# A nanobody at the surface of a type II methyltransferase

The surface covered by this nanobody lies in the C-terminal part of a type II methyltransferase, where helices and adjoining loops present hydrophobic side chains, charged groups and exposed backbone. All structures and binding effects described here are computed, and none has been tested experimentally.

Target sequence: MNREEVKDSVLLGDSLEIMRRIDDCIYDLIFLDPPYYLQMTPKRLKRWNNRSVPQTVREYWDAFPSFEAYDSFISSVLKEAKRLMSDTSTIWAIGTYHNIFRIGKIMQDMGFWILNDVVWIKTNPMPNWLGVRFTNSTETLIWATKGKEQKNYTYNRNLAKEFGLGKTANNVWVMKTSRGNERVRDENRKSVHPAQKPLELMKRIILSSTKEGDLILDPFAGVGTTGVAASMLGRNFTLIEKDPVYYRAMLSRFSRFGIRYTEKI

Starting nanobody: QVQLVESGGGLVQAGGSLRLSCAASGSVSRITRVGWYRQAPGKERELVAAIQRGNGDAYYADSVKGRFTISRDNAKNTVYLQMNSLKPEDTAVYYCAADVMFDVDPYWGQGTQVTVSS

Predicted complex (target, then binder):
């Protein structure tokens, strides 16, 4: 698939399978919010809710039985991402203490050139219900070029000054998790996606690191926050989501926000 | 801060036309997109049309495609909704809303009533 075939497109399916069908060097930005590897035992999961494992936690646990399996998956995704990146593009990855250190190591080993880590300070973090650790109040982003030989990339410094702590162009971003009308909800008013990223986060990424008309890939699209932000800011998108429930919720969301798109098979 | 003032609403017979205006003031350079929404009695507010400030790309809801045209005049910081071939089903309060670079929530106008008589 060429750039025009994937422009403003949504695809239901496996991220790696679909990415391999896309032509080289067409994306101006790639955003990766891959599955996490949760560092929890089944015994601790039972204590957490005194029941069976929650759907969110089970999805992570069952998908990656070892760090080696997780690293193999991340390496495969990053290999395809690197092939898809243009010579002026950048890549963003987000994670927590569960996975971000592994993603960072793999990116460096593969020759990605890390420009920054960015710390997202959550003003409304989930409480620490076990009381034996600090409250997890941050998520970490990695911003990189595909290699140190890359001479040019988009960085909108004047816009970036609006995001940083104290209104400087620094790597400390303070914002809430998604809540209220921003949350995508099913017919029973329940949140559809357990880890929906806030629209403000995606707007900061897109405004700081792309130009109007640029093409953005999100291969783990969830309920499509990247697509909403890209469209609102005059950018283009390719979104891939494997889960048909999240995919259908994304399409409903796009109708509400007036987002033009094409479904591709 | 962005302020929006709608005008051009009123009563019109079916098949007629109206032109709505949305004049923006304040931090207008931060506006990325302007949308027209409508809310009929007992119904949820729905997006009707939207236009990108930068490149002028337009979105239309299926219910208004071919009948409504959204346009902009960036020199006047004004967005227009030309509504042709009006139907009684188009009767609603029409609101403009501006999406801005740094805010999650849009800025809303106060609304203007459109009434289409049969």
């Amino acid at each position: 698939m060429n750039r025009e075939e994937v422009k403003d497109s949504v695809l239901l399916g496996d991220s790696l399978e679909i990415m391999r069908r896309i032509d080289d060097c067409i994306y101006d930005l790639i955003f990766l919010d891959p599955p996490y590897y949760l560092q929890m035992t089944p015994k601790r999961l039972k204590r957490w809710n005194n029941r069976s494992v929650p759907q969110t936690v089970r999805e992570y646990w069952d998908a990656f039985p070892s760090f080696e399996a997780y690293d193999s998956f991340i390496s495969s995704v990053l290999k395809e991402a690197k092939r898809l990146m243009s010579d002026t593009s950048t890549i963003w990855a987000i994670g927590t203490y569960h996975n971000i250190f592994r993603i960072g190591k793999i990116m460096q080993d593969m020759g990605f050139w890390i420009l920054n880590d960015v710390v997202w300070i959550k003003t409304n973090p989930m409480p620490n219900w076990l009381g034996v650790r600090f409250t997890n109040s941050t998520e970490t982003l990695i911003w990189a070029t595909k290699g140190k030989e890359q001479k040019n990339y988009t960085y909108n410094r004047n816009l970036a000054k609006e995001f940083g702590l104290g209104k400087t162009a620094n790597n400390v971003w303070v914002m809430k998790t998604s809540r209220g009308n921003e949350r995508v909800r099913d017919e029973n008013r329940k949140s559809v996606h357990p880890a929906q990223k806030p629209l403000e986060l995606m707007k900061r990424i897109i405004l700081s690191s792309t130009k109007e008309g640029d093409l953005i890939l999100d291969p783990f699209a969830g309920v499509g926050t990247t697509g909403v932000a890209a469209s609102m800011l005059g950018r283009n998108f390719t979104l891939i989501e494997k889960d048909p429930v999240y995919y259908r919720a994304m399409l409903s969301r796009f109708s509400r926000f007036g987002i033009r798109y094409t479904e591709k098979i | 801060q962005v302020q929006l003032v709608e005008s051009g609403g009123g009563l019109v017979q079916a098949g007629g036309s109206l032109r709505l205006s949305c004049a923006a003031s304040g931090s207008v350079s931060r506006i990325t997109r302007v949308g027209w929404y409508r809310q009929a009695p007992g119904k949820e507010r729905e997006l009707v049309a939207a236009i990108q400030r930068g490149n002028g790309d337009a979105y239309y809801a299926d219910s208004v495609k071919g009948r409504f045209t959204i346009s902009r005049d960036n020199a006047k910081n004004t967005v227009y909704l030309q509504m042709n071939s009006l139907k009684p089903e188009d009767t609603a309060v029409y609101y403009c809303a501006a999406d801005v670079m740094f805010d999650v929530d849009p800025y809303w106008g106060q609304g203007t009533q459109v009434t289409v008589s049969s």

Numbering is sequential along each chain rather than by an antibody scheme. Every substitution is in the binder, and each variant is built on and compared with the baseline, the best design up to that point.

## CDR2 and the neighboring loops

The first variant changes aspartate 57 to asparagine and alanine 58 to threonine. Asp57 forms a salt bridge with target Arg260, which Ala58 only grazes. Predicted affinity is essentially unaltered, and the baseline stands. Both new residues merely brush Arg260, suggesting that the salt bridge contributes little.

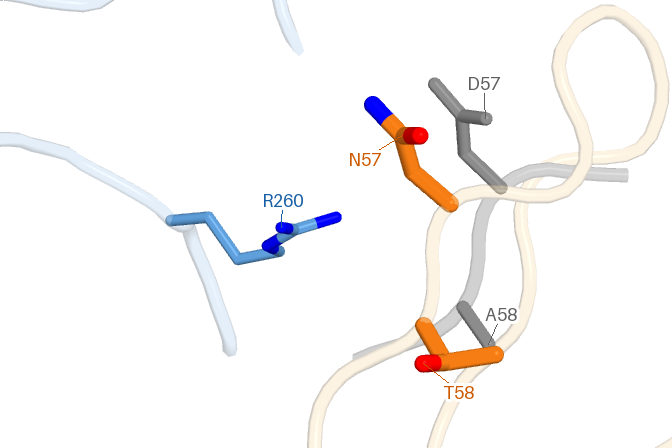
Aspartate 57 to asparagine and alanine 58 to threonine beside Arg260, with old side chains gray, new ones orange and target residues blue. These views use one predicted model apiece and draw its polar contacts as dashes; the text follows the consensus of the predictions, so the two can differ.

Threonine 32 to isoleucine is paired with tyrosine 59 to phenylalanine. In CDR1, Thr32 hydrogen-bonds to the backbone of target Met232 and rests against Leu233, while Tyr59 lies on target Gly258. The modeled grip is far looser than before. Both substitutions remove a hydroxyl, but no reliable bound structure emerges to show which matters.

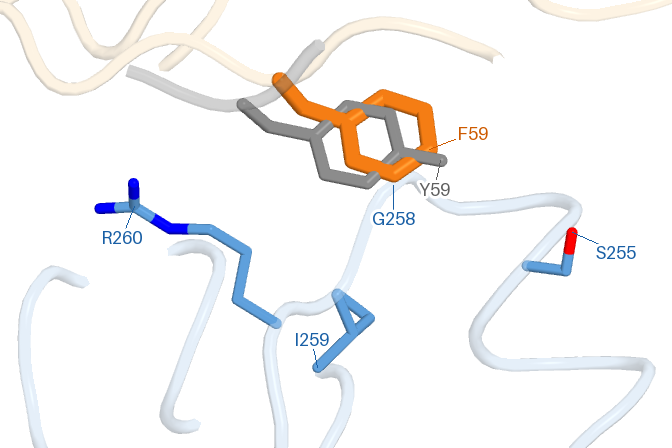
Tyrosine 59 to phenylalanine, with target Ser255, Gly258, Ile259 and Arg260.

Another variant changes arginine 33 to asparagine and, in CDR3, phenylalanine 102 to asparagine and aspartate 103 to glycine. Arg33 hydrogen-bonds to the backbone of target Phe257, Phe102 nestles against target Glu162, Phe163 and Leu207, and the Asp103 backbone bonds to target Lys203. Bearing these substitutions, the binder is predicted to bind far less strongly. Its placement is uncertain, although losing both a long hydrogen-bond donor and an aromatic ring is plausibly costly.

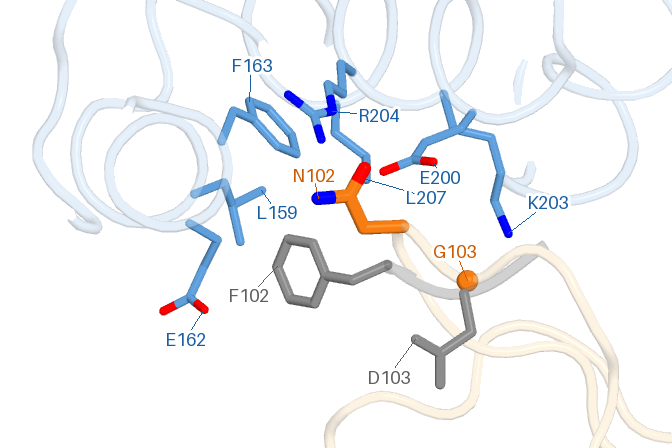
Phenylalanine 102 to asparagine and aspartate 103 to glycine, overlaid on the earlier pose near target Phe163, Lys203 and Leu207.

Threonine 32 to isoleucine alone probes the contact with target Met232 and Leu233. Computed binding is far worse than the baseline's. Ile32 touches both residues but cannot make the hydrogen bond, and binder Gln52 gains one to the Met232 backbone. A bulkier side chain that branches close to the backbone may fit poorly here.

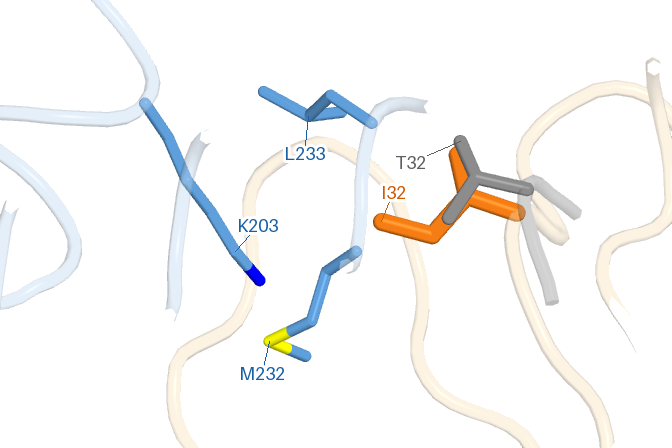
Threonine 32 to isoleucine, with target Lys203, Met232 and Leu233.

Tyrosine 59 to asparagine and phenylalanine 102 to tyrosine alter the rings lying on target Gly258 and the Phe163 patch, respectively. Predicted affinity is severely compromised. The model cannot place the binder convincingly, so the lost ring and the added hydroxyl both remain suspects.

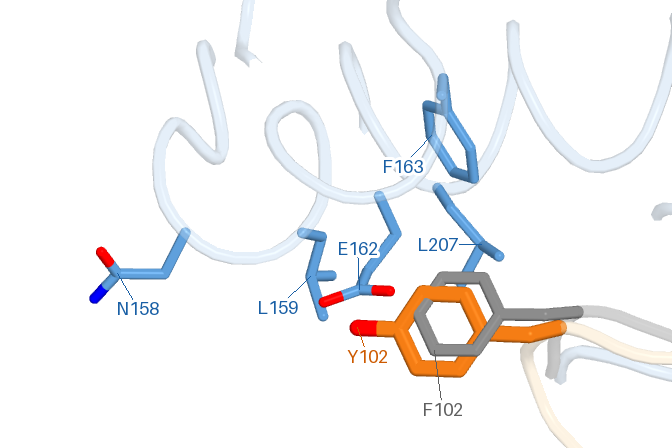
Phenylalanine 102 to tyrosine, near target Leu159, Glu162, Phe163 and Leu207.

Valine 100 to glycine removes the side chain from a residue whose backbone hydrogen-bonds to target Lys203. The expected grip is about as tight as before, and the baseline is retained. The bond survives, and binder Gln52 gains another to target Met232's backbone. The valine side chain appears dispensable.

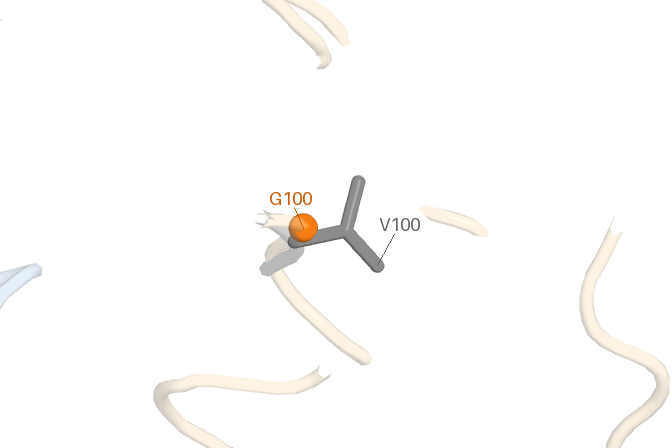
Valine 100 to glycine, with no target residue near enough to be drawn.

## The loops around target Glu212 and Gly258

Glycine 54 to arginine accompanies tyrosine 59 to tryptophan. Gly54 scarcely reaches target Glu212, and Tyr59 covers target Gly258. With these substitutions the binder is predicted to bind more strongly, and both enter the baseline. Arg54 lies along Glu212 and hydrogen-bonds to the backbone of target Gly234, while Trp59 spans Gly258 and Arg260. A cation near an acid and a broader ring over exposed backbone could each help, but their shares are unresolved.

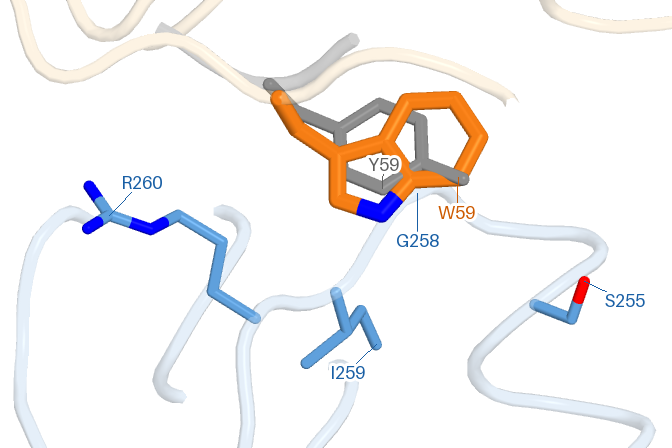
Tyrosine 59 to tryptophan, with target Ser255, Gly258, Ile259 and Arg260.

Threonine 32 to lysine and arginine 54 to isoleucine replace the residues touching target Met232 and Leu233, and target Glu212 and Gly234, respectively. Modeled binding falls far below the baseline's, with no dependable docking arrangement. Placing charge against a hydrophobic patch and withdrawing it from beside an acid could both be harmful.

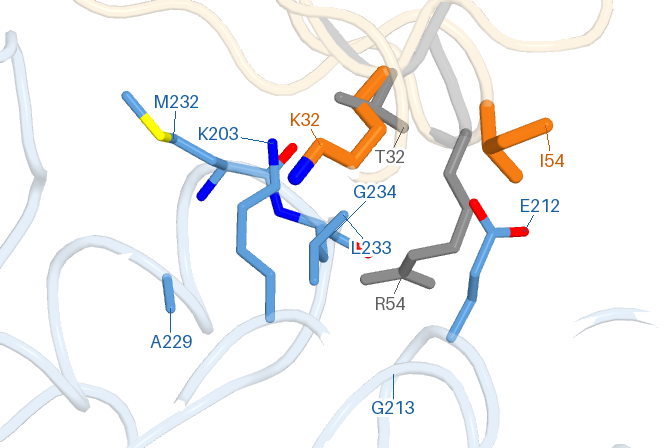
Threonine 32 to lysine and arginine 54 to isoleucine, overlaid on the earlier pose near target Glu212, Met232, Leu233 and Gly234.

## CDR3 and its flanking contacts

One variant combines alanine 58 to threonine, valine 100 to glycine and aspartate 103 to arginine. Ala58 skims target Arg260, and the other two bond through their backbones to target Lys203. Predicted affinity improves, and all three are carried forward.

These contacts persist, and binder Arg54 gains a salt bridge to target Glu212 while losing its bond to Gly234. Binder Trp59 leaves Arg260, and binder Met101 loses a backbone bond to Lys203. The earlier neutral variants at 58 and 100 make the charge reversal at 103 a candidate cause, but it is never isolated.

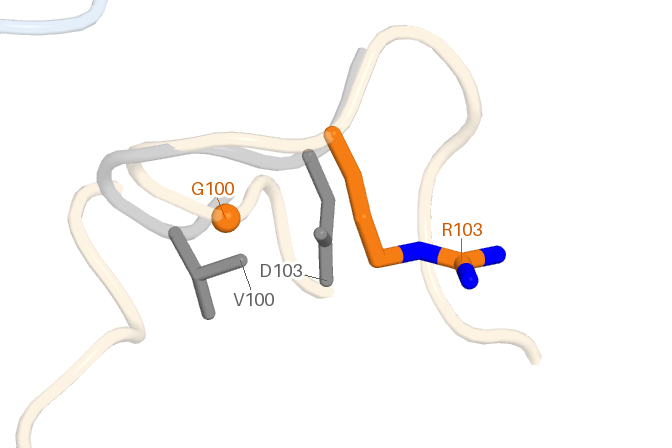
Valine 100 to glycine and aspartate 103 to arginine, with no target residue within drawing range.

Aspartate 57 to phenylalanine is combined with aspartate 99 to leucine and phenylalanine 102 to tyrosine. Asp57 now only grazes target Arg260, Asp99 rests on target Met232, and Phe102 occupies the Phe163 patch. The computed grip is much looser. Without a trustworthy complex, the loss cannot be assigned to any one substitution.

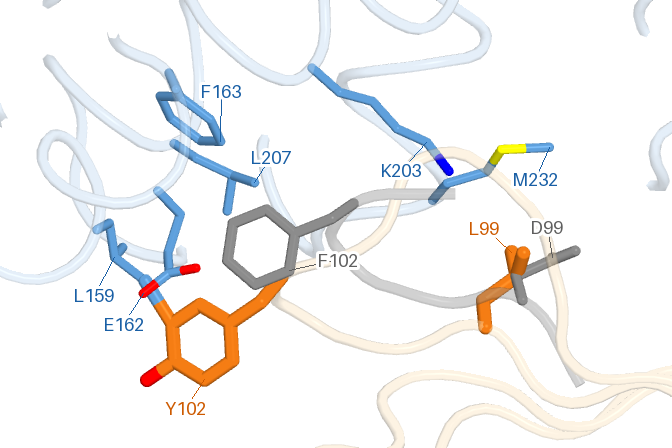
Phenylalanine 102 to tyrosine and aspartate 99 to leucine, near target Phe163, Leu207 and Met232.

Threonine 32 to isoleucine recurs on the updated baseline, where Thr32 still hydrogen-bonds to target Met232's backbone. The binder is expected to bind less strongly. Ile32 again contacts Met232 and Leu233, supporting the inference that its shape is unsuitable.

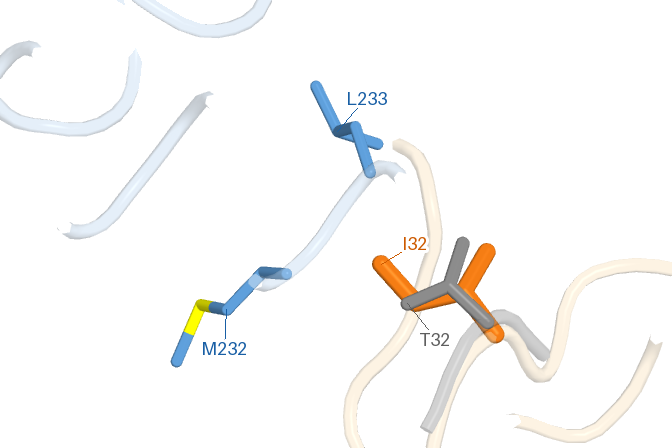
Threonine 32 to isoleucine, beside target Met232 and Leu233.

Threonine 58 to serine and aspartate 99 to leucine change a marginal contact with target Arg260 and a closer one with target Met232. Predicted binding is far worse than the baseline's. Both contacts remain, and binder Met101 regains its bond to target Lys203, so the contacts do not explain the decline.

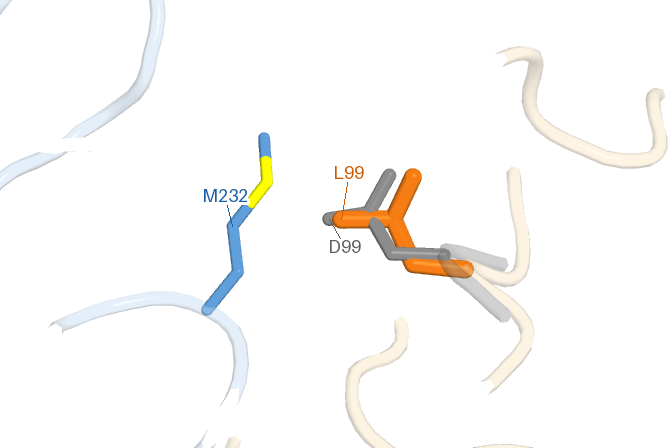
Aspartate 99 to leucine, beside target Met232.

## The backbone at target Phe257 and the helical patch

Arginine 33 to lysine is paired with tryptophan 59 to threonine. Arg33 hydrogen-bonds to the backbone of target Phe257 and Gly258, and Trp59 covers Gly258. Computed affinity is heavily compromised. Lys33 bonds instead to target Ser231, and Thr59 touches Arg260. Both leave the Gly258 loop, which probably favors arginine's multiple donors, a flat ring, or both.

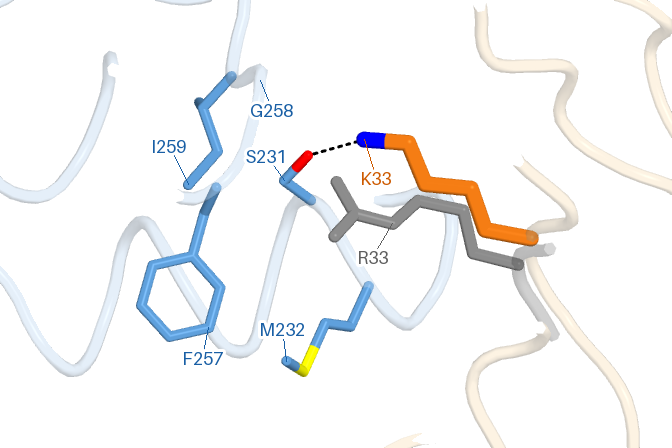
Arginine 33 to lysine, near target Ser231, Phe257 and Gly258.

Phenylalanine 102 to tyrosine alone adds a hydroxyl to the ring lying against target Glu162, Phe163 and Leu207. The modeled grip is looser than before. Tyr102 keeps the same neighbors, so the cost may come from burying a polar group in a largely hydrophobic patch.

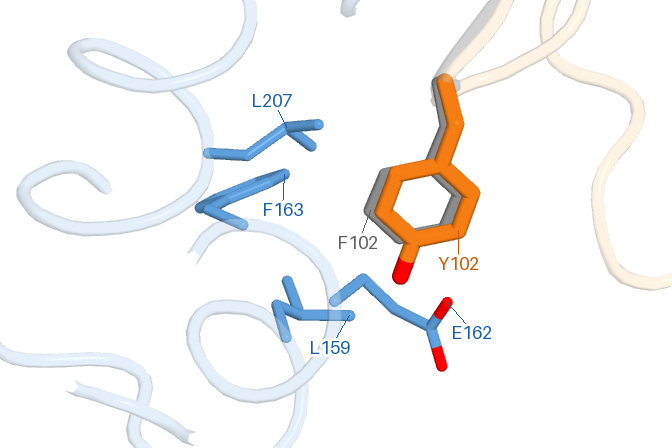
Phenylalanine 102 to tyrosine, with target Leu159, Glu162, Phe163 and Leu207.

Aspartate 99 to leucine returns with arginine 103 to lysine, at the contacts with target Met232 and Lys203, respectively. This binder is predicted to bind less strongly. Both contacts hold and binder Met101 again bonds to Lys203, leaving the loss unexplained. Every Leu99 variant fares poorly, which implicates that substitution without isolating it.

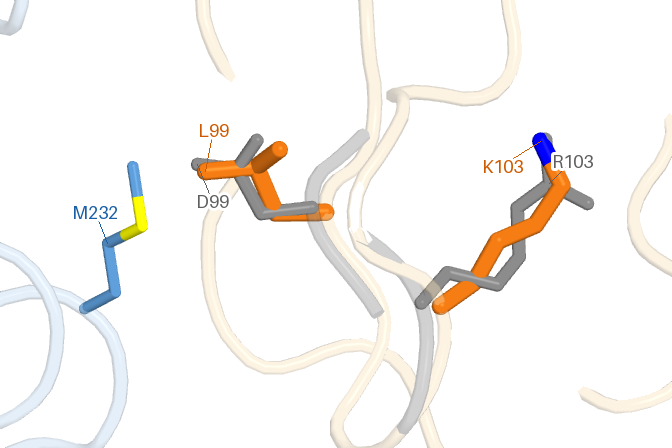
Arginine 103 to lysine and aspartate 99 to leucine, with target Met232.

Glycine 100 to alanine and phenylalanine 102 to glutamate affect the backbone bond to target Lys203 and the ring on the Phe163 patch. Expected binding is far below the baseline's, and the bound geometry is unresolved. Since position 100 earlier accommodated valine, the likelier cause is an acid placed among hydrophobic residues and beside target Glu162.

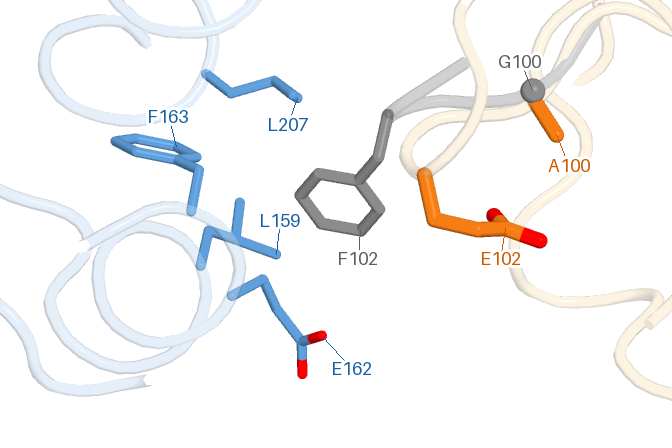
Glycine 100 to alanine and phenylalanine 102 to glutamate, overlaid on the earlier pose near target Glu162, Phe163 and Leu207.

## CDR1 at target Met232 and Leu233

Threonine 32 to methionine replaces the residue that hydrogen-bonds to target Met232's backbone. Predicted affinity improves, and the variant becomes the baseline. Met32 settles against target Leu233, and binder Val104 gains contact with target Leu199. The hydrogen bond is apparently expendable, and flexible, unbranched methionine may fit where isoleucine does not.

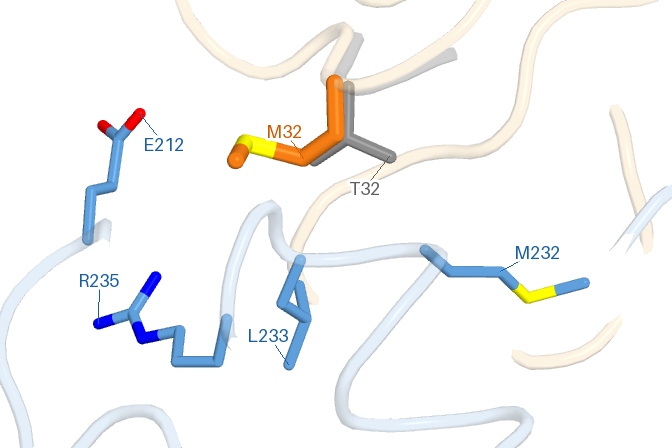
Threonine 32 to methionine, with target Glu212, Met232, Leu233 and Arg235.

## What the surface favors

The best design carries Met32, Arg54, Thr58, Trp59, Gly100 and Arg103. It is predicted to bind far better than the starting nanobody, with a confidently modeled interface.

Final nanobody: QVQLVESGGGLVQAGGSLRLSCAASGSVSRIMRVGWYRQAPGKERELVAAIQRRNGDTWYADSVKGRFTISRDNAKNTVYLQMNSLKPEDTAVYYCAADGMFRVDPYWGQGTQVTVSS

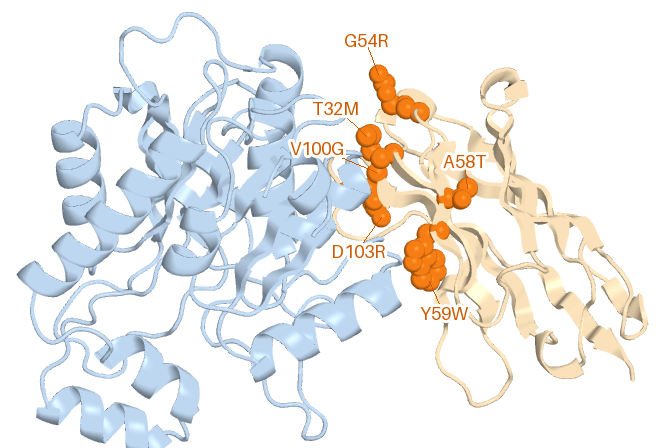
The final complex, with the target pale blue, the binder pale orange and the side chains that differ from the start as orange spheres.

The predictions favor a flexible hydrophobic side chain at binder position 32 against target Leu233, and phenylalanine at 102 against target Phe163 and Leu207. On evidence from combined substitutions, they also favor Arg33 and Trp59 at the target's Gly258 loop, Arg54 beside target Glu212, aspartate at 99 and arginine at 103. Binder positions 100 and 103 hold target Lys203 through their backbones, while the salt bridge from Asp57 seems unnecessary. Binder Arg30, Gln52, Met101 and Val104 also make contacts but are never varied.

The clearest choices to avoid are isoleucine at 32 and tyrosine at 102. Lysine at 32, leucine at 99, other polar residues at 102 and smaller side chains at 33 or 59 are also disfavored, though only in combination with other changes.